# Designing a minibinder against a sponge glutaredoxin

The target was a glutaredoxin domain-containing protein from Porifera, the sponges, and its sequence here may represent one domain.

Target sequence: MAAKELVDKILKENKVAVFSKSYCPYCKMAKASLNETGVKYYLMEMEDRPDCDAIQNYLAQLTGGRTVPRVFIGGVCIGGGSETQEMQRSGELVAKLKEVGAL

Starting binder, 92 residues: NLFVSEEVLRYYAERFLRAMASNDSKEFFSIVEELAKYIVDEAEKKGLSFEQVARDFAAVAKLVDPKAKEEHLESYVEFFAGMAEKEKARRQ

The site ran from the target's Ser22–Cys24 loop along the helix bearing Pro25, Tyr26, Lys28, Met29, Ala32 and Glu36, and across to Gln85. The starting binder met it mainly with helices 2 and 4. All structures and binding outcomes described here were computed, not measured. Each step was compared with the baseline, the best design up to that point.

## The binder's phenylalanines on the target helix

Step 1 combined p.Lys26His with p.Phe79Ile and was computed to be unfavorable. The binder's Phe79 had rested on target Pro25, Tyr26 and Met29, whereas isoleucine met Tyr23 and Cys24 in a shifted pose. Histidine hydrogen-bonded to target Gln85 and lay against Arg89, where lysine had only grazed Glu36. Binder Phe29 lost its hold on Ala32, Ser33 and Glu36, and the pair was dropped.

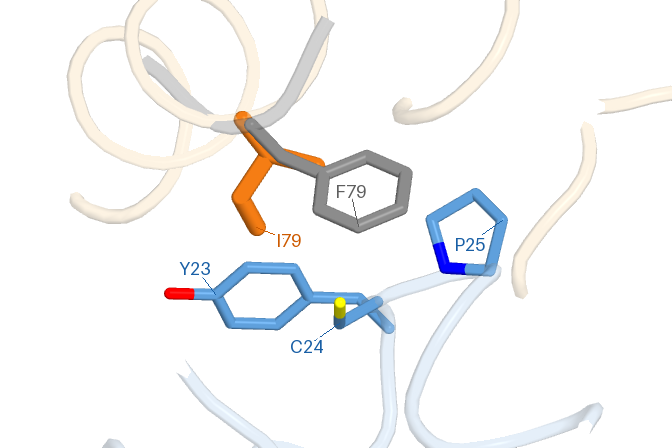
Close-up of p.Phe79Ile near target Tyr23, Cys24 and Pro25, with the old binder laid onto the new pose (old side chain gray, new orange, target blue). These views use one predicted model apiece and draw its polar contacts as dashes; only those that persist from model to model count as bonds in the text.

In step 2, p.Phe29Met with p.Phe79Met was predicted to be severely damaging, and no reliable pose emerged. The binder's Phe29 had covered target Ala32, Ser33, Glu36 and Gln85. Flexible methionines may have been poor substitutes for rigid rings, though neither change could be blamed individually.

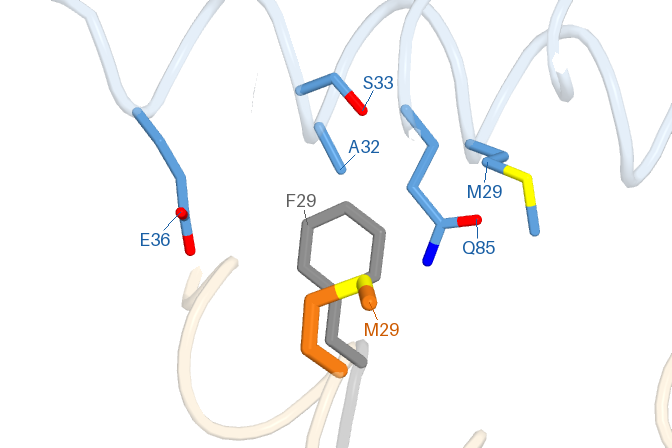
The p.Phe29Met variant laid onto the earlier pose, with target Met29, Ala32, Ser33, Glu36 and Gln85.

Step 3, p.Phe79Leu alone, was computed to be highly unfavorable and left the placement uncertain. Leucine is also hydrophobic, so target Pro25, Tyr26 and Met29 seemed to need the ring's size and flat shape as well.

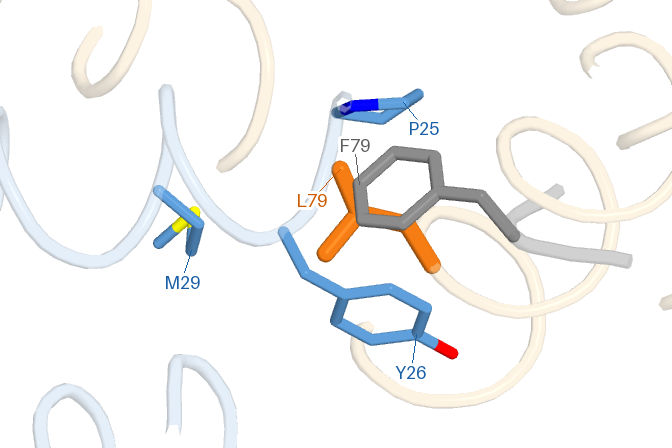
Close-up of p.Phe79Leu with target Pro25, Tyr26 and Met29.

Pairing p.Phe28Tyr with p.Phe79Met in step 4 was predicted to be very damaging, again without a dependable pose. The binder's Phe28 had lain against target Lys28 and Met29. A hydroxyl might fit poorly there, but the missing ring at position 79 could have sufficed.

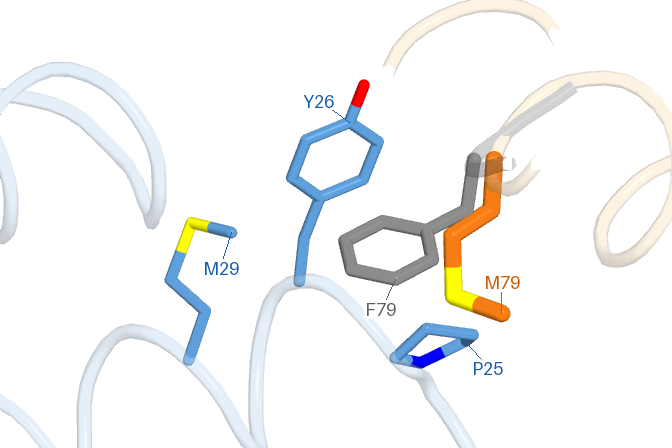
The p.Phe79Met variant laid onto the earlier pose, with target Pro25, Tyr26 and Met29.

For step 5, p.Phe79Asn was computed to be strongly unfavorable, with no trustworthy docking. A small polar amide probably could not cover the nonpolar patch under the ring. The starting design remained the baseline.

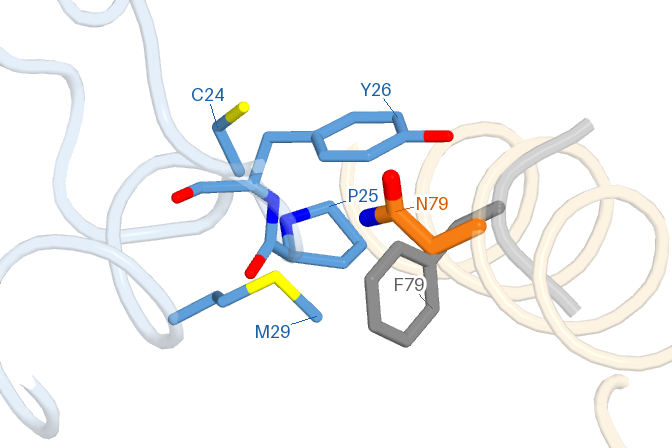
The p.Phe79Asn variant laid onto the earlier pose, with target Cys24, Pro25, Tyr26 and Met29.

## The rim around target Tyr23, Tyr26 and Glu36

Step 6 introduced p.Gly82Asp, which was predicted to be highly advantageous and was carried forward. Glycine had made no lasting contact, while aspartate hydrogen-bonded to target Tyr26. A carboxylate is a good acceptor for a tyrosine hydroxyl, and this bond plausibly secured the edge of the Phe79 patch. Replacing glycine may also have steadied helix 4.

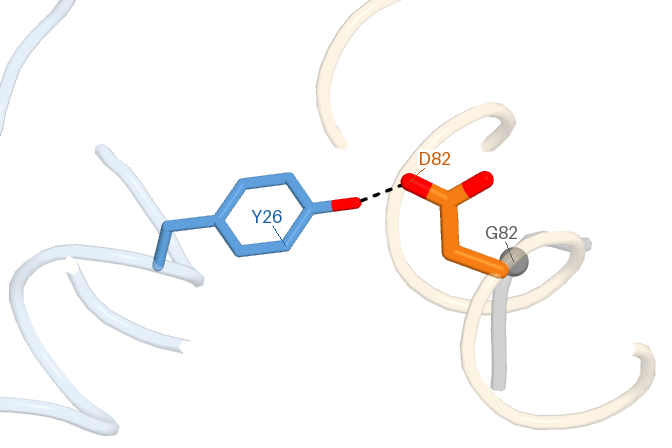
Close-up of p.Gly82Asp with target Tyr26.

In step 7, p.Lys67Gln plus p.Lys86Ser was computed to be unfavorable and was set aside. Glutamine kept the lysine's contact with target Ser22 and added Tyr23, while serine lost a faint touch on target Ser82. These contacts did not explain the decline.

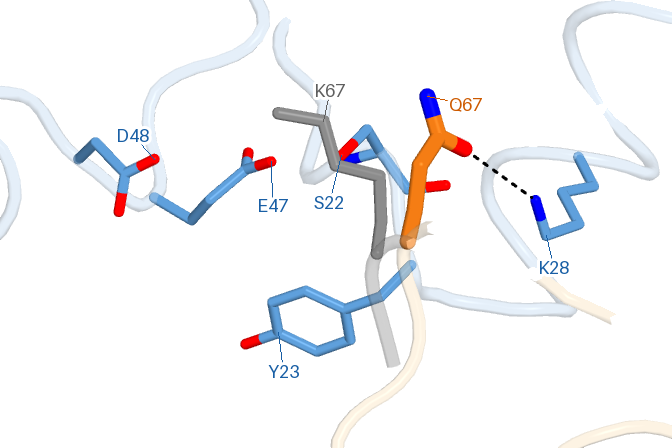
Close-up of p.Lys67Gln with target Ser22, Tyr23, Lys28, Glu47 and Asp48.

The change in step 8, p.Glu78Arg, was predicted to be advantageous and joined the baseline. Glutamate had brushed target Tyr26, and arginine made no persistent contact. Binder Met83 settled against Tyr26, but it had also done so in step 7, so the cause of the gain was unclear.

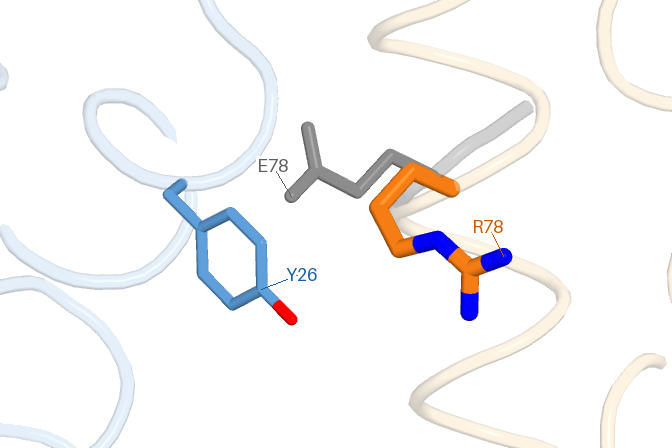
Close-up of p.Glu78Arg with target Tyr26.

Step 9, p.Lys26Gln, was predicted to be tolerated, with no real gain, and was not retained. Both side chains only skimmed target Glu36, suggesting that the lysine's charge contributed little.

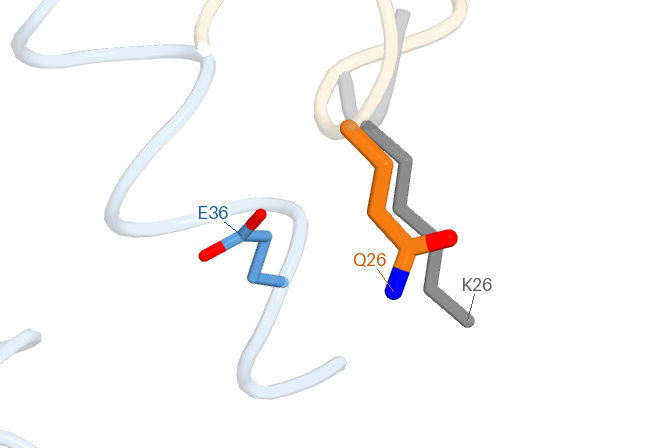
Close-up of p.Lys26Gln with target Glu36.

## Helices 3 and 4 and the target loop

Together, p.Tyr76Glu and p.Phe79Tyr were computed to be highly unfavorable in step 10. The binder's Tyr76 had hydrogen-bonded to the backbone of target Tyr23 and leaned on Pro25, and glutamate scarcely reached either. Tyr79 kept the phenylalanine's partners, but binder Asp82 and Met83 no longer packed against Tyr26, and the salt bridge from binder Asp65 to Lys28 vanished. Either the lost ring or the added hydroxyl could have been responsible.

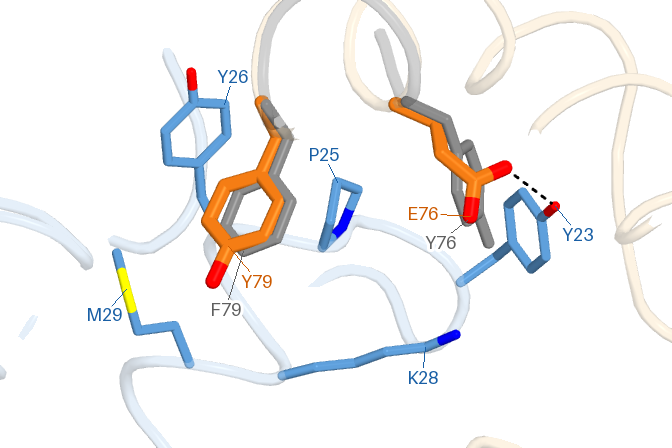
Close-up of p.Phe79Tyr and p.Tyr76Glu with target Tyr23, Pro25, Tyr26, Lys28 and Met29.

Step 11 made p.Gln52Glu and p.Leu63Lys, a pair computed to be favorable and carried forward. Neither helix 3 position held the target before or after. Elsewhere, binder Phe16 gained target Pro25, and Met20 gained Tyr23 and Pro25, while the Asp65 salt bridge and some helix 2 packing were lost. The benefit seemed indirect, perhaps a reseating of helix 1, and could not be assigned to either change.

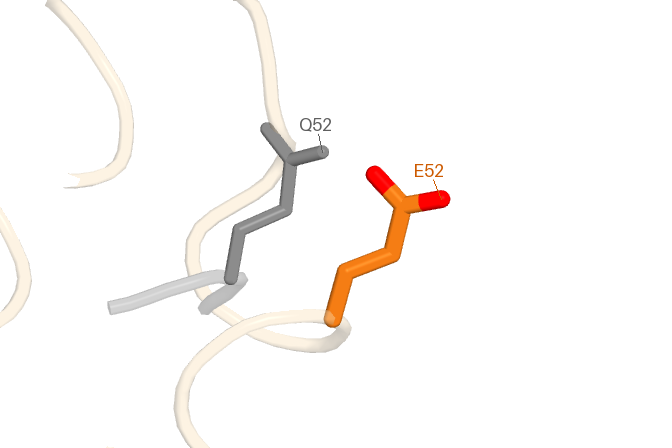
Close-up of p.Gln52Glu, with no target residue near enough to draw.

In step 12, p.Ser75Trp was predicted to be tolerated, leaving the baseline as it was. Serine had touched target Tyr23, and tryptophan reached Lys21 and Cys24 too. However, binder Glu71 lost its hydrogen bond and packing with Tyr23, which may have cancelled any benefit.

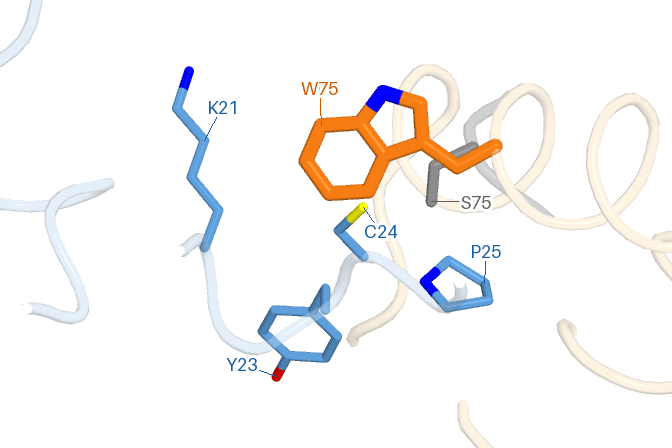
Close-up of p.Ser75Trp with target Lys21, Tyr23, Cys24 and Pro25.

## The surface around target Pro25 and Lys28

Step 13, p.Ser22Glu with p.Phe28Asp, was predicted to be severely damaging. Binder position 22 kept its backbone hydrogen bond to target Lys28, but aspartate lost the ring's packing on Lys28 and Met29. That loss was the likelier cause, and a new salt bridge from binder Glu33 to target Arg89 did not compensate.

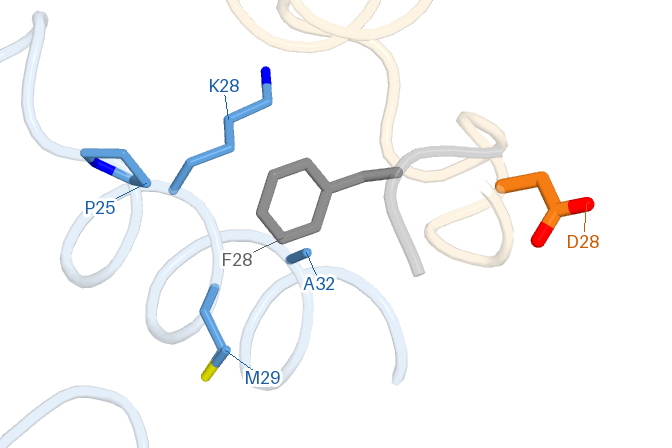
Close-up of p.Phe28Asp with target Pro25, Lys28, Met29 and Ala32.

The pair in step 14, p.Phe16Leu and p.Glu71Tyr, was computed to be very unfavorable. Leucine lost the ring's contact with target Pro25, and tyrosine lay against target Tyr23 without glutamate's hydrogen bond. Binder Met20 also left Tyr23 and Pro25, and binder Ser22 lost its bond to Lys28.

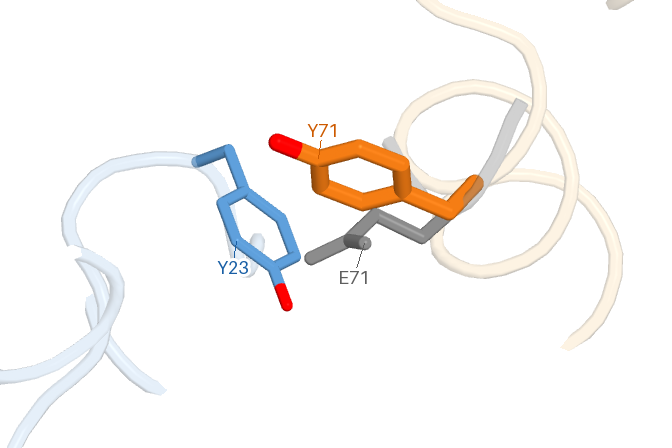
Close-up of p.Glu71Tyr with target Tyr23.

Step 15 reversed an earlier change with p.Arg78Glu and was predicted to be tolerated, so arginine stayed. Glutamate again grazed target Tyr26, and binder Met83 lost its packing there. Arginine's earlier advantage apparently depended on the surrounding design.

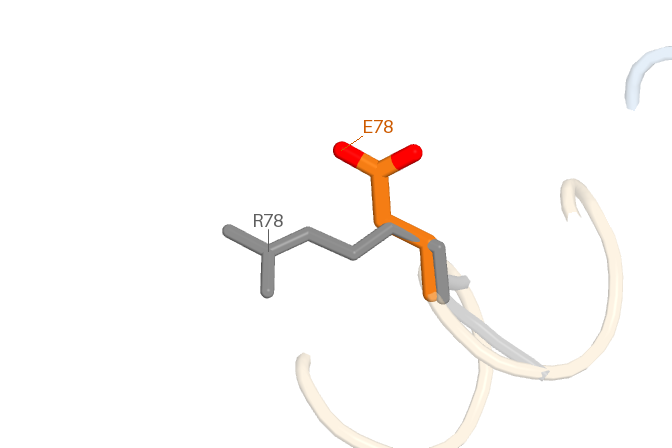
Close-up of p.Arg78Glu, with no target residue near enough to draw.

In step 16, p.Phe28Leu alongside p.Phe79Tyr was predicted to be strongly damaging. Leucine kept target Met29 but lost Lys28, while tyrosine kept Pro25 and Tyr26 but lost Met29. Both changes thinned the nonpolar core, and their effects could not be separated.

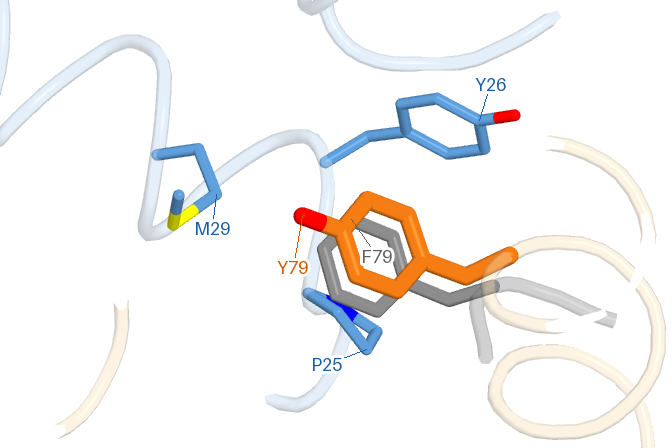
Close-up of p.Phe79Tyr with target Pro25, Tyr26 and Met29.

On its own in step 17, p.Phe16Leu was computed to be highly unfavorable. Contact with target Pro25 disappeared, along with the same Met20 and Ser22 interactions as in step 14. This change was therefore sufficient for a large predicted loss, probably because the ring positioned the end of helix 1.

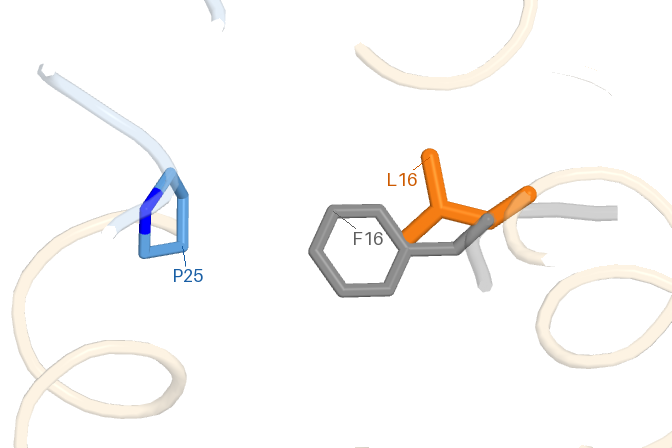
Close-up of p.Phe16Leu with target Pro25.

Step 18, p.Ser22Ala, was predicted to be tolerated and was not adopted. The hydrogen bond to target Lys28 survived, as it came from the backbone and needed no hydroxyl. A new bond from binder Asn23 to target Asn35 brought no evident gain.

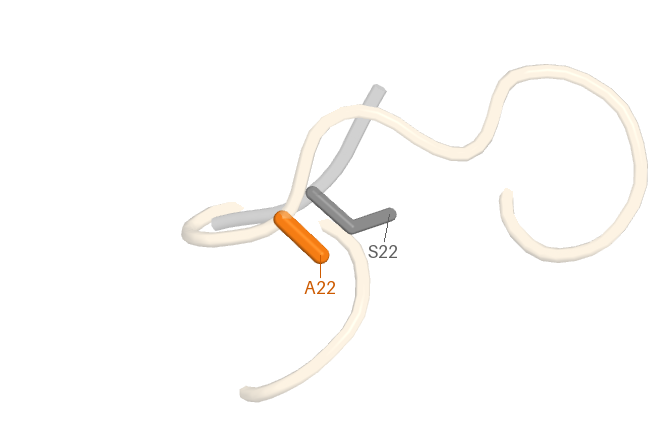
Close-up of p.Ser22Ala, with no target residue near enough to draw.

With p.Phe16Ile, step 19 was predicted to be severely damaging. Isoleucine also failed to hold target Pro25, and binder Met20 lost Tyr23, Pro25 and Lys28. Both aliphatic replacements thus pointed to a need for the ring, whose face suits packing against proline.

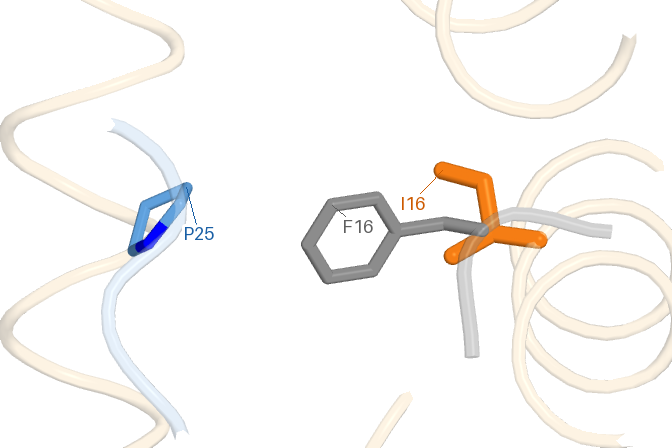
Close-up of p.Phe16Ile with target Pro25.

## The resulting design

The best design was the baseline from step 11, carrying p.Gln52Glu, p.Leu63Lys, p.Glu78Arg and p.Gly82Asp. It was predicted to be highly advantageous relative to the start, and its interface was modelled with confidence.

Final sequence: NLFVSEEVLRYYAERFLRAMASNDSKEFFSIVEELAKYIVDEAEKKGLSFEEVARDFAAVAKKVDPKAKEEHLESYVRFFADMAEKEKARRQ

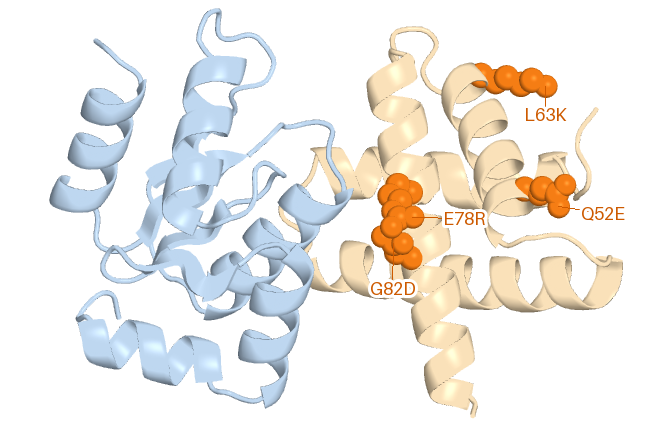
The whole final complex, with the target pale blue, the binder pale orange and side chains that differ from the start as orange spheres.

## What the target wants from a binder

The predictions favored aromatic cover over target Pro25, Tyr26 and Met29. Binder Phe79 and Phe16 had the firmest support, since single replacements at each were very damaging. Binder Phe28 on target Lys28 and Met29, Phe29 on Met29, Ala32 and Gln85, and Tyr76 on Pro25 also looked worth keeping, although they were only changed in pairs. Binder Met20 and Met83 completed the nonpolar layer.

At the rim, the predictions favored aspartate at binder position 82 to hydrogen-bond with target Tyr26. Binder Glu71 bonded to Tyr23, and the backbone of Ala19 and Ser22 held Lys28. Binder positions 22, 26, 75 and 78 each accepted an alternative, and the helix 3 pair helped without touching the target. The main thing to avoid was trading core rings for smaller, flexible or polar side chains, a predicted loss that new peripheral contacts never repaid.